Minibinder variants against (S)-ureidoglycine aminohydrolase cupin domain-containing protein

The target is (S)-ureidoglycine aminohydrolase cupin domain-containing protein, and the binder is a 67-residue minibinder.

Target sequence: MTLLQTIDTNPAATPRESKPLPERLISGDPSFKTWPQDVTRGEMIHTGIWEATPGETRSIKGETFEFCHILSGIIEITPDDGEPMLYKAGDSFIMKPGFTGVWKTIETVRKIYVTIM

Starting binder sequence: ETPEIEFRSLEDLREKLEKKAKENPKYSKLYPYGLKDIASIALASSAGEAEVKVDGEWFRVRYIPKQ

The two are predicted to dock like this:
Amino acid sequence: MTLLQTIDTNPAATPRESKPLPERLISGDPSFKTWPQDVTRGEMIHTGIWEATPGETRSIKGETFEFCHILSGIIEITPDDGEPMLYKAGDSFIMKPGFTGVWKTIETVRKIYVTIM
Amino acid sequence: ETPEIEFRSLEDLREKLEKKAKENPKYSKLYPYGLKDIASIALASSAGEAEVKVDGEWFRVRYIPKQ
């Protein structure tokens, strides 16, 4: 186990493919790719790279914390009780436990994620 | 019919997959190879839930920490 680990933002490995559950899909036919790169702290903290093609999904964090840093693409996050926010390359944001809203991928997005269970 | 699984922790996921794999061999594709990856995918998705593709098969996975 190394205690310093570089995050590879252009991974060559084959991604894990996924898509939203039907009940969370609002519009489009988005597909997701995930490159998990680390799991630490008793398997609570997950770090990696994620991509999504255009589409809208419900965002429901429950007890999960998520930090996102956008590497490329354009998204719009609309909290259920707030104003839409546009994020693009270089932007960072967090979705705290309890967050609900809409994640809209406008242009295929790649992000670094850090999630805590 | 798409196989489904819910979990509240990685240990819970492992235990449920062991049981399900005995009943349906498709679930063995998830256990022992992809448990941490499956959890990561669900957590990185918008609602802690995803359909994940593993070795040519689709699985519906839901992270539900309080059940």

Every structure and every effect described here was computed from predicted complexes, judged at the binding interface; none was measured.

The first variant carried the substitution A39Y and was expected to be a much weaker binder than the incumbent, the best design so far, which at this point was the starting design. Ala39 sat on the binder's helix 3, where it made only marginal contact with the target's His46. With tyrosine there, the model no longer gave a dependable binding arrangement. A likely reason is size: the bulky aromatic ring may not have fitted where a methyl group had been. The incumbent stayed unchanged.

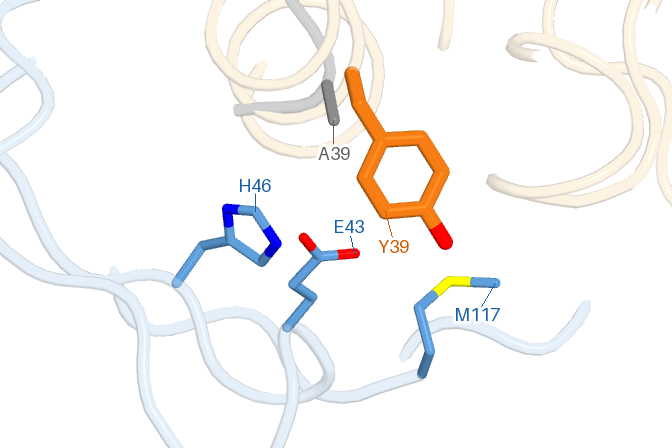
Close-up of A39Y with target residues Glu43, His46 and Met117; the old side chain is gray, the new one orange and the target's residues blue. Here and below, any dashes link polar atoms that lie close in one sampled model; only those that persist from model to model count as bonds in the text.

The next variant combined D37H + S40P + Y63F, and it too was expected to be a much weaker binder. On helix 3 of the incumbent, Asp37 formed a salt bridge with the target's Arg16 and packed against its Pro36, while Ser40 hydrogen-bonded to the target's His46. Tyr63, on strand 3, rested on the target's Met117. No reliable pose came back for the triple variant. Proline within a helix is usually disruptive, which may have contributed, but the three effects cannot be separated. The incumbent was kept.

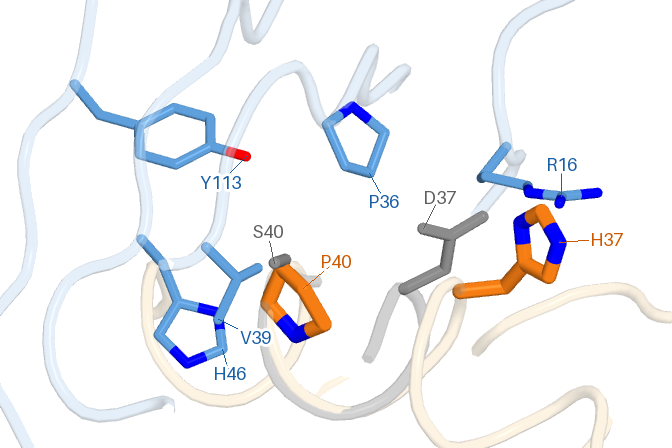
Close-up of S40P and D37H, laid onto the earlier design's pose, with target residues Arg16, Pro36, Val39, His46 and Tyr113.

Y33D + A47V + R62W followed, and this variant was expected to be a much weaker binder than the incumbent. Tyr33, on helix 2, had packed on the target's Arg16, and Ala47, in a loop, on the target's Arg24 and Ile60. Arg62, on strand 3, had paired with the target's Glu23 and lain against its Leu21. The predicted placement became unreliable. Replacing Arg62 removed a charge opposite to that of Glu23, a plausible part of the loss, though the share of each substitution is unknown. None was carried forward.

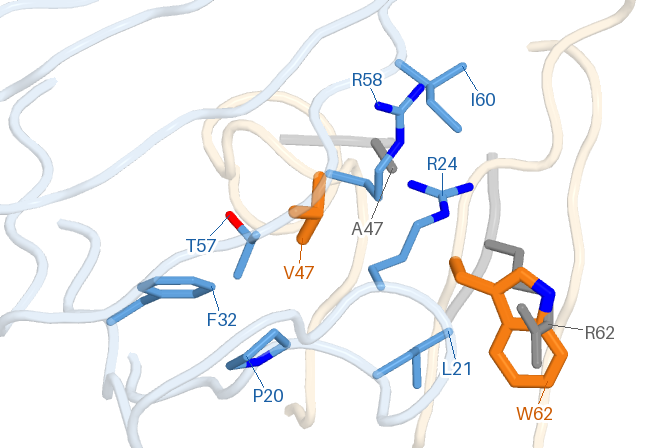
Close-up of A47V and R62W with target residues Pro20, Leu21, Arg24, Phe32, Thr57, Arg58 and Ile60.

With L10F, the variant was expected to bind about as well as the incumbent. Leu10, on helix 1, packed on the target's Glu43, and Phe10 did the same. Nearby, the binder's Asp37 gained packing on the target's Arg16 while Tyr33 lost its own packing there. One large nonpolar side chain probably served much like the other. The substitution was not adopted.

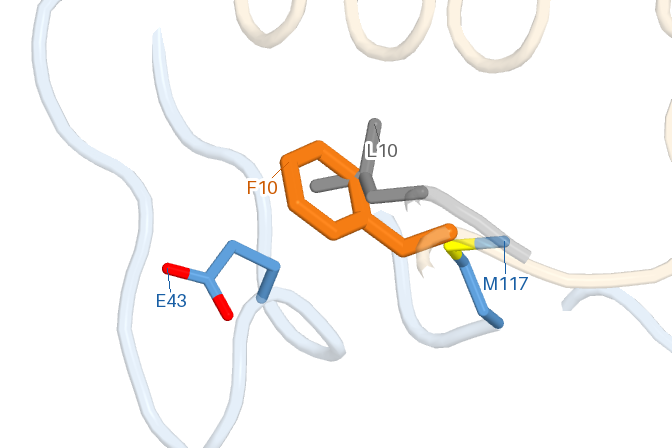
Close-up of L10F with target residues Glu43 and Met117.

I41H was expected to make a much weaker binder. In the incumbent, Ile41 on helix 3 packed on the target's Arg16 and Thr34. Histidine left the model without a trustworthy pose, so its own contacts cannot be read. The more polar ring may have been a poor substitute for a purely nonpolar side chain. Ile41 remained.

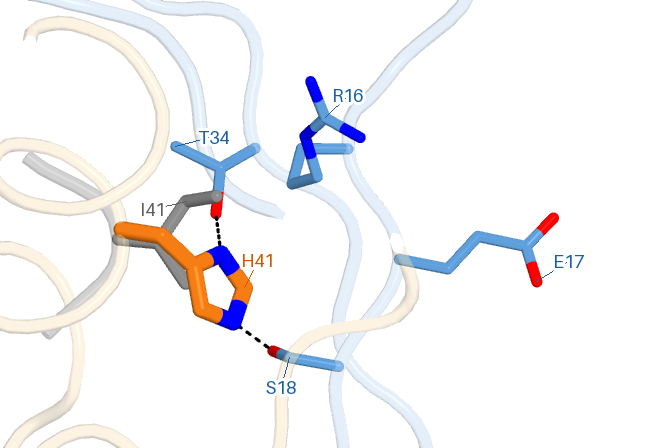
Close-up of I41H with target residues Arg16, Glu17, Ser18 and Thr34.

S46A was expected to be a weaker binder than the incumbent, by a plain margin. Ser46 lay in the loop after helix 3. It hydrogen-bonded to the target's Thr57, packed on Ser59, and made backbone hydrogen bonds to Ser59 and Ile60. The alanine version gave no dependable pose. Alanine cannot make a side-chain hydrogen bond and offers little surface in exchange, which may explain the drop. The serine was retained.

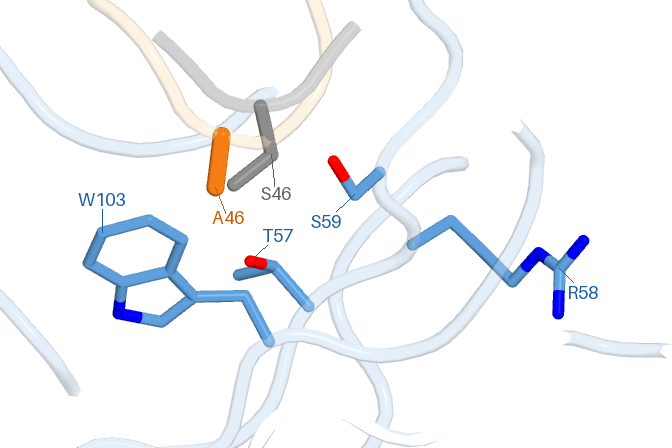
Close-up of S46A with target residues Thr57, Arg58, Ser59 and Trp103.

The variant R8M + D37Q + S45L was expected to be a much weaker binder. Arg8 and Ser45, both in loops, had only slight contact with the target: Arg8 near Met117, Ser45 near Phe32, Trp50 and Lys61. Asp37 had the more substantial role, its salt bridge with the target's Arg16. Glutamine is uncharged and could not keep that bridge, a possible cause, but the pose was unreliable and the substitutions were not tested apart. The incumbent did not change.

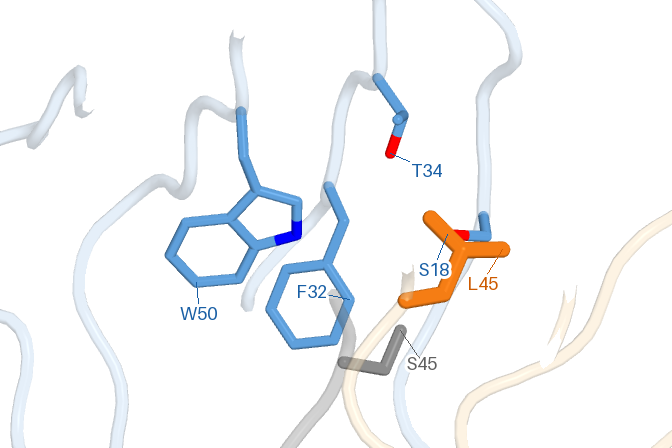
Close-up of S45L with target residues Ser18, Phe32, Thr34 and Trp50.

Y33Q + D37F + E49I was expected to be a weaker binder than the incumbent. Tyr33 had packed on the target's Arg16, and Asp37 had bridged to that same arginine. Glu49, on strand 2, had paired with the target's Arg24 and packed on Leu21, although it also sat close to the like-charged Glu23. The model settled on no firm pose. Two acidic side chains facing target arginines were lost together, which may have mattered, but blame cannot be assigned to any one substitution. All three were dropped.

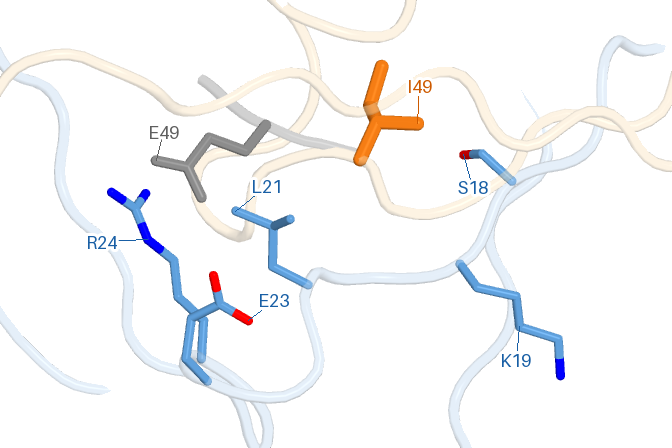
Close-up of E49I with target residues Ser18, Lys19, Leu21, Glu23 and Arg24.

E49D was expected to be a much stronger binder than the incumbent. Like Glu49, Asp49 made a salt bridge with the target's Arg24 and packed on Leu21; it also packed on Arg24 and was no longer close to Glu23. Elsewhere, the binder's Ser46 lost its backbone hydrogen bond to the target's Ser59. The shorter acid probably kept the useful attraction while easing the repulsion from Glu23. Asp49 was carried forward into a new incumbent.

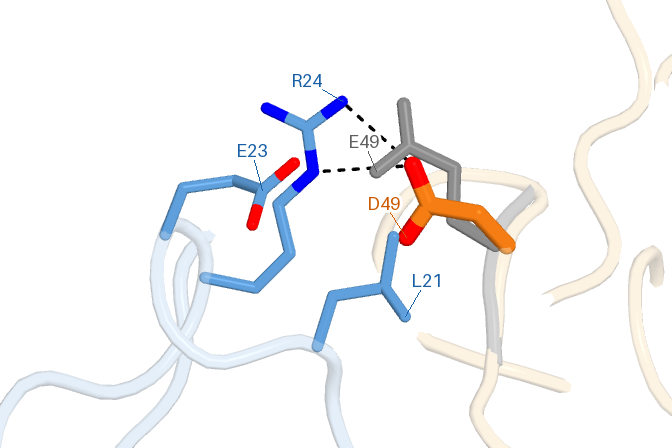
Close-up of E49D with target residues Leu21, Glu23 and Arg24.

On that background, F7L + L10I + R62I was expected to be a weaker binder. Phe7, on strand 1, had only brushed the target's Met117, and Leu7 had no steady contact at all. Ile10 still packed on the target's Glu43, with a backbone hydrogen bond to it, but lost Leu10's packing on Met117. Ile62 gave up Arg62's salt bridge with the target's Glu23, although the binder's Arg60 formed one instead. Loss of nonpolar contact at Met117 may have weighed on the result, but the substitutions were not separated. The incumbent stood.

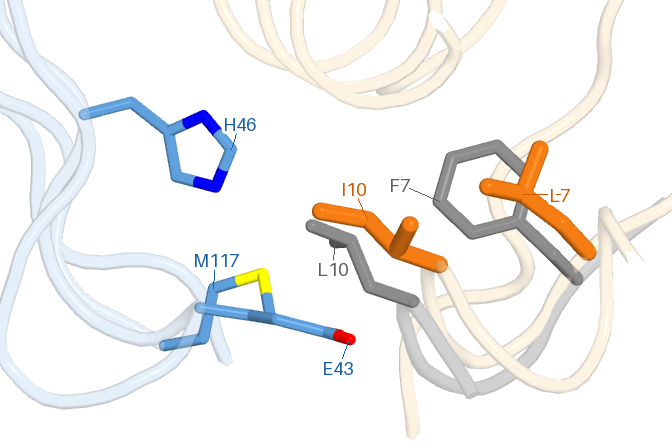
Close-up of L10I and F7L with target residues Glu43, His46 and Met117.

K53R was expected to leave binding about the same. Lys53, on strand 2, paired backbone to backbone with the target's Glu17. Arg53 kept that pairing and added a salt bridge with Glu17. The contacts do not explain why the extra bridge brought no predicted gain. Lys53 was kept.

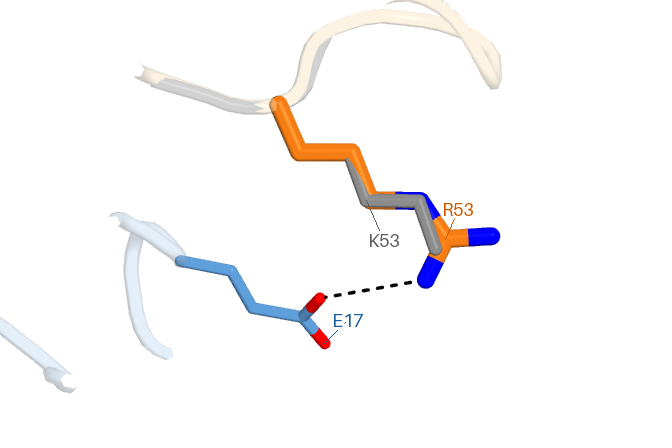
Close-up of K53R with target residue Glu17.

S46P was expected to be a stronger binder than the incumbent. Ser46 had hydrogen-bonded to the target's Thr57 and paired through its backbone with Ile60. Pro46 lost the Thr57 bond but kept the Ile60 pairing, regained a backbone hydrogen bond to Ser59, and packed on the target's Phe32, Trp50, Ser59 and Trp103. The likely benefit was nonpolar surface set against aromatic rings, which alanine would supply far less of. Pro46 joined Asp49 in the new incumbent.

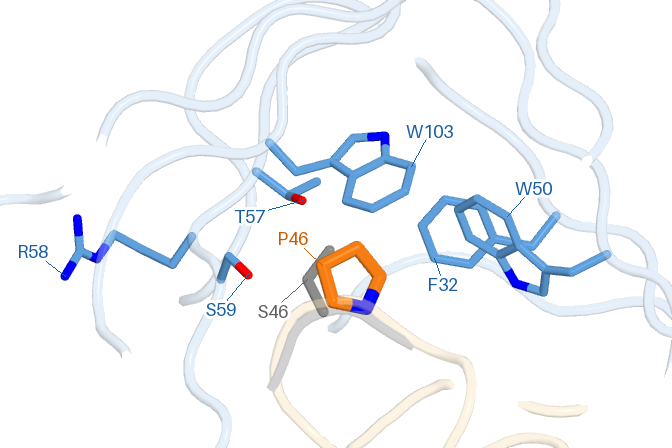
Close-up of S46P with target residues Phe32, Trp50, Thr57, Arg58, Ser59 and Trp103.

L10A was expected to be a weaker binder. Leu10 packed on the target's Glu43 and Met117, whereas Ala10 reached only Glu43. The smaller side chain probably gave up useful nonpolar contact, and here the substitution was tested alone. Leu10 stayed.

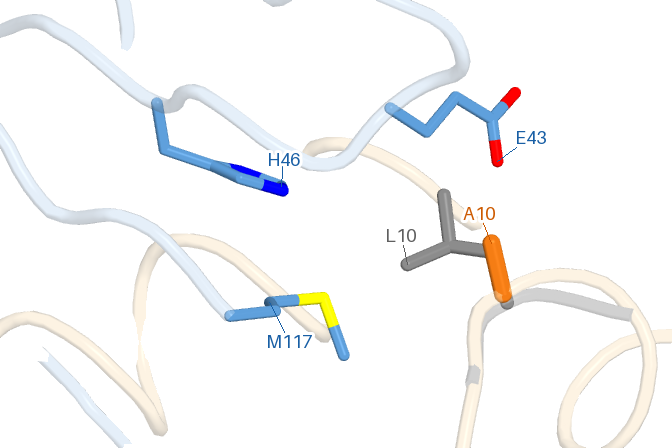
Close-up of L10A with target residues Glu43, His46 and Met117.

L35A + G48K + E51D was expected to be a stronger binder than the incumbent. Residue 35, on helix 3, had no steady target contact before or after. Lys48, in a loop where glycine had barely met Ile60, formed a salt bridge with the target's Glu66 and packed on Lys61 and Thr64, despite lying near the like charge of Lys61. Asp51, on strand 2, kept the backbone pairing and packing with the target's Lys19 but lost Glu51's salt bridge to it and its packing on Leu21. The new bridge to Glu66 is a plausible source of the gain, though no variant isolated it. All three substitutions were carried forward, alongside Asp49 and Pro46.

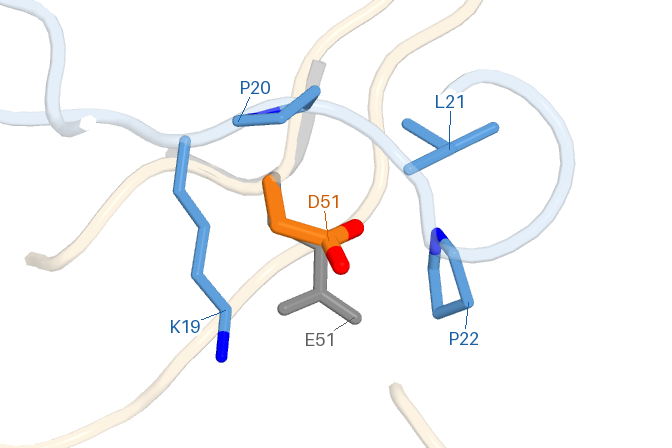
Close-up of E51D with target residues Lys19, Pro20, Leu21 and Pro22.

V52P was expected to be a much weaker binder. Val52, on strand 2, made only slight contact with the target's Glu17 and Ser18, but its neighbours 51 and 53 both paired through their backbones with the target. No reliable pose was found for the proline version. Proline tends to disrupt strands, so the damage may have come through the backbone rather than a lost side-chain contact. Val52 was retained.

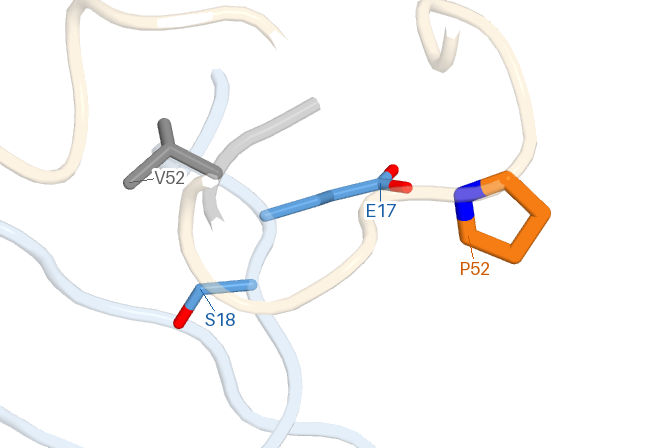
Close-up of V52P, laid onto the earlier design's pose, with target residues Glu17 and Ser18.

F7A was expected to be a much weaker binder than the incumbent. Phe7 itself had little contact with the target's Met117, and Ala7 had none that was steady. The binder's Leu10 also lost its packing on the target's His46 and Met117, and Asp37 its packing on Pro36, while Gln67 gained packing on Glu63. The large aromatic side chain may have helped hold neighbouring residues in place. Phe7 remained.

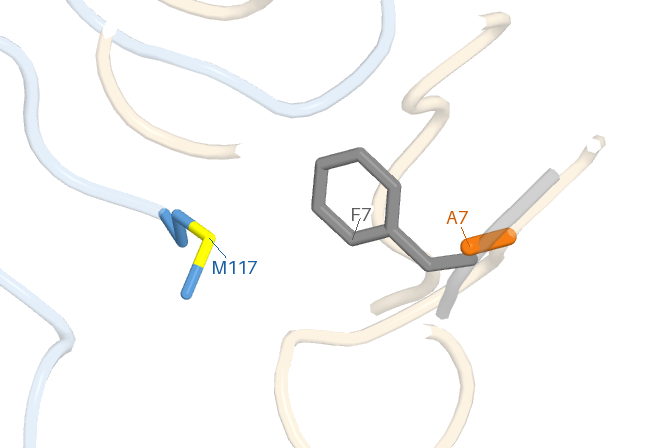
Close-up of F7A with target residue Met117.

D49Q was expected to be a much weaker binder. Gln49 still packed on the target's Leu21 and Arg24, as Asp49 had, but the salt bridge with Arg24 was gone. The binder's Arg62 also no longer sat close to the like-charged Arg24. With the packing preserved, loss of the negative charge is the likeliest reason. The incumbent kept Asp49.

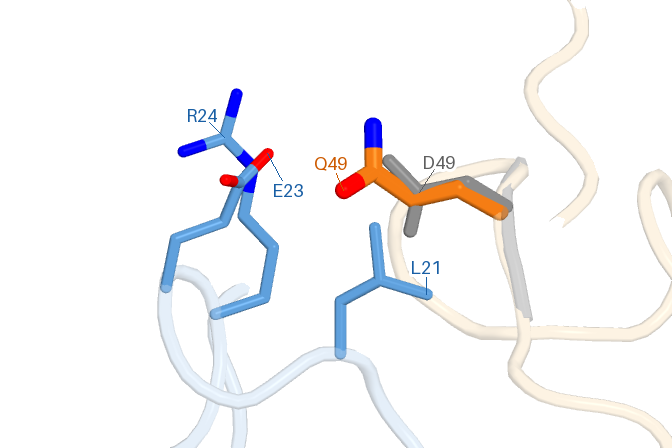
Close-up of D49Q with target residues Leu21, Glu23 and Arg24.

D49T, at the same strand position, was also expected to be a much weaker binder. Threonine is uncharged, so it could not replace Asp49's salt bridge with the target's Arg24, which probably counted against it. The model offered no dependable pose from which to read new contacts. Asp49 stayed in place.

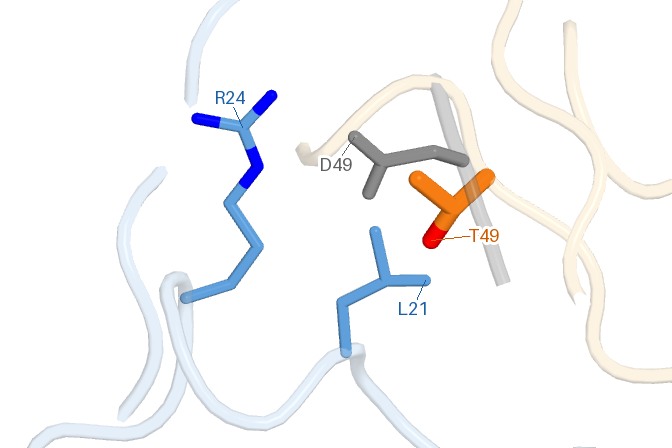
Close-up of D49T, laid onto the earlier design's pose, with target residues Leu21 and Arg24.

A44L was expected to be a weaker binder than the incumbent. Ala44, on helix 3, packed on the target's Trp50 and Tyr113 and made a backbone hydrogen bond to Lys111. Leu44 kept the packing and added Thr115, but the backbone bond disappeared. Pro46 also lost packing on the target's Trp50 and Ser59, though it gained some on Arg24 and Thr57. The larger side chain probably disturbed a close fit. Ala44 was kept.

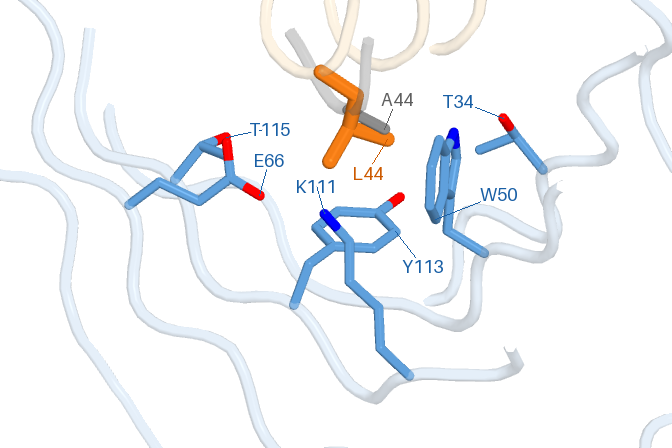
Close-up of A44L with target residues Thr34, Trp50, Glu66, Lys111, Tyr113 and Thr115.

The best design overall was therefore the one carrying L35A + S46P + G48K + E49D + E51D, expected to be a much stronger binder than the starting design.

Final binder sequence: ETPEIEFRSLEDLREKLEKKAKENPKYSKLYPYGAKDIASIALASPAKDADVKVDGEWFRVRYIPKQ

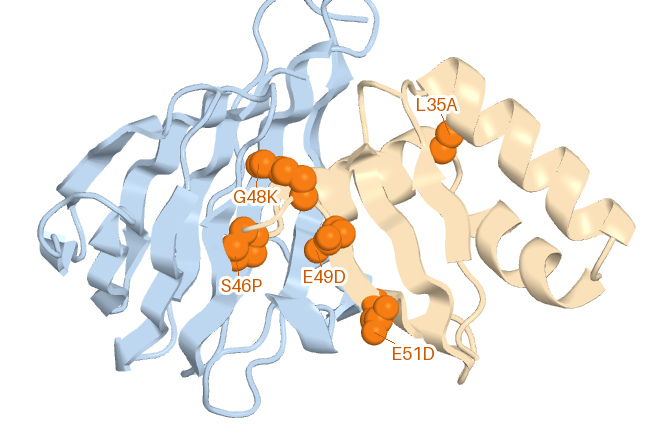
The whole final complex, with the target pale blue, the binder pale orange and the side chains that differ from the start shown as orange spheres.

Taken together, the predictions favor a binder that matches this target's charges and fills its nonpolar surfaces without crowding them. Position 49 gives the clearest lesson: it needs a negative charge facing the target's Arg24, and the shorter aspartate is preferred to glutamate, while uncharged glutamine and threonine are to be avoided. Position 46 favors proline against the target's Phe32, Trp50 and Trp103, over serine and especially alanine. Position 10 calls for a large nonpolar side chain near Glu43 and Met117; leucine and phenylalanine were predicted to be equivalent, and alanine was too small. Phe7 is worth keeping despite its slight target contact. On helix 3, small alanines suit positions 39 and 44, where tyrosine and leucine respectively were unfavorable, and isoleucine suits position 41 better than histidine. Along strand 2, proline at position 52 is best avoided, and lysine or arginine serves equally at position 53. Other lessons are less certain because substitutions came together: lysine at position 48, facing Glu66, looks helpful, and keeping Asp37 opposite Arg16 and Arg62 opposite Glu23 looks prudent.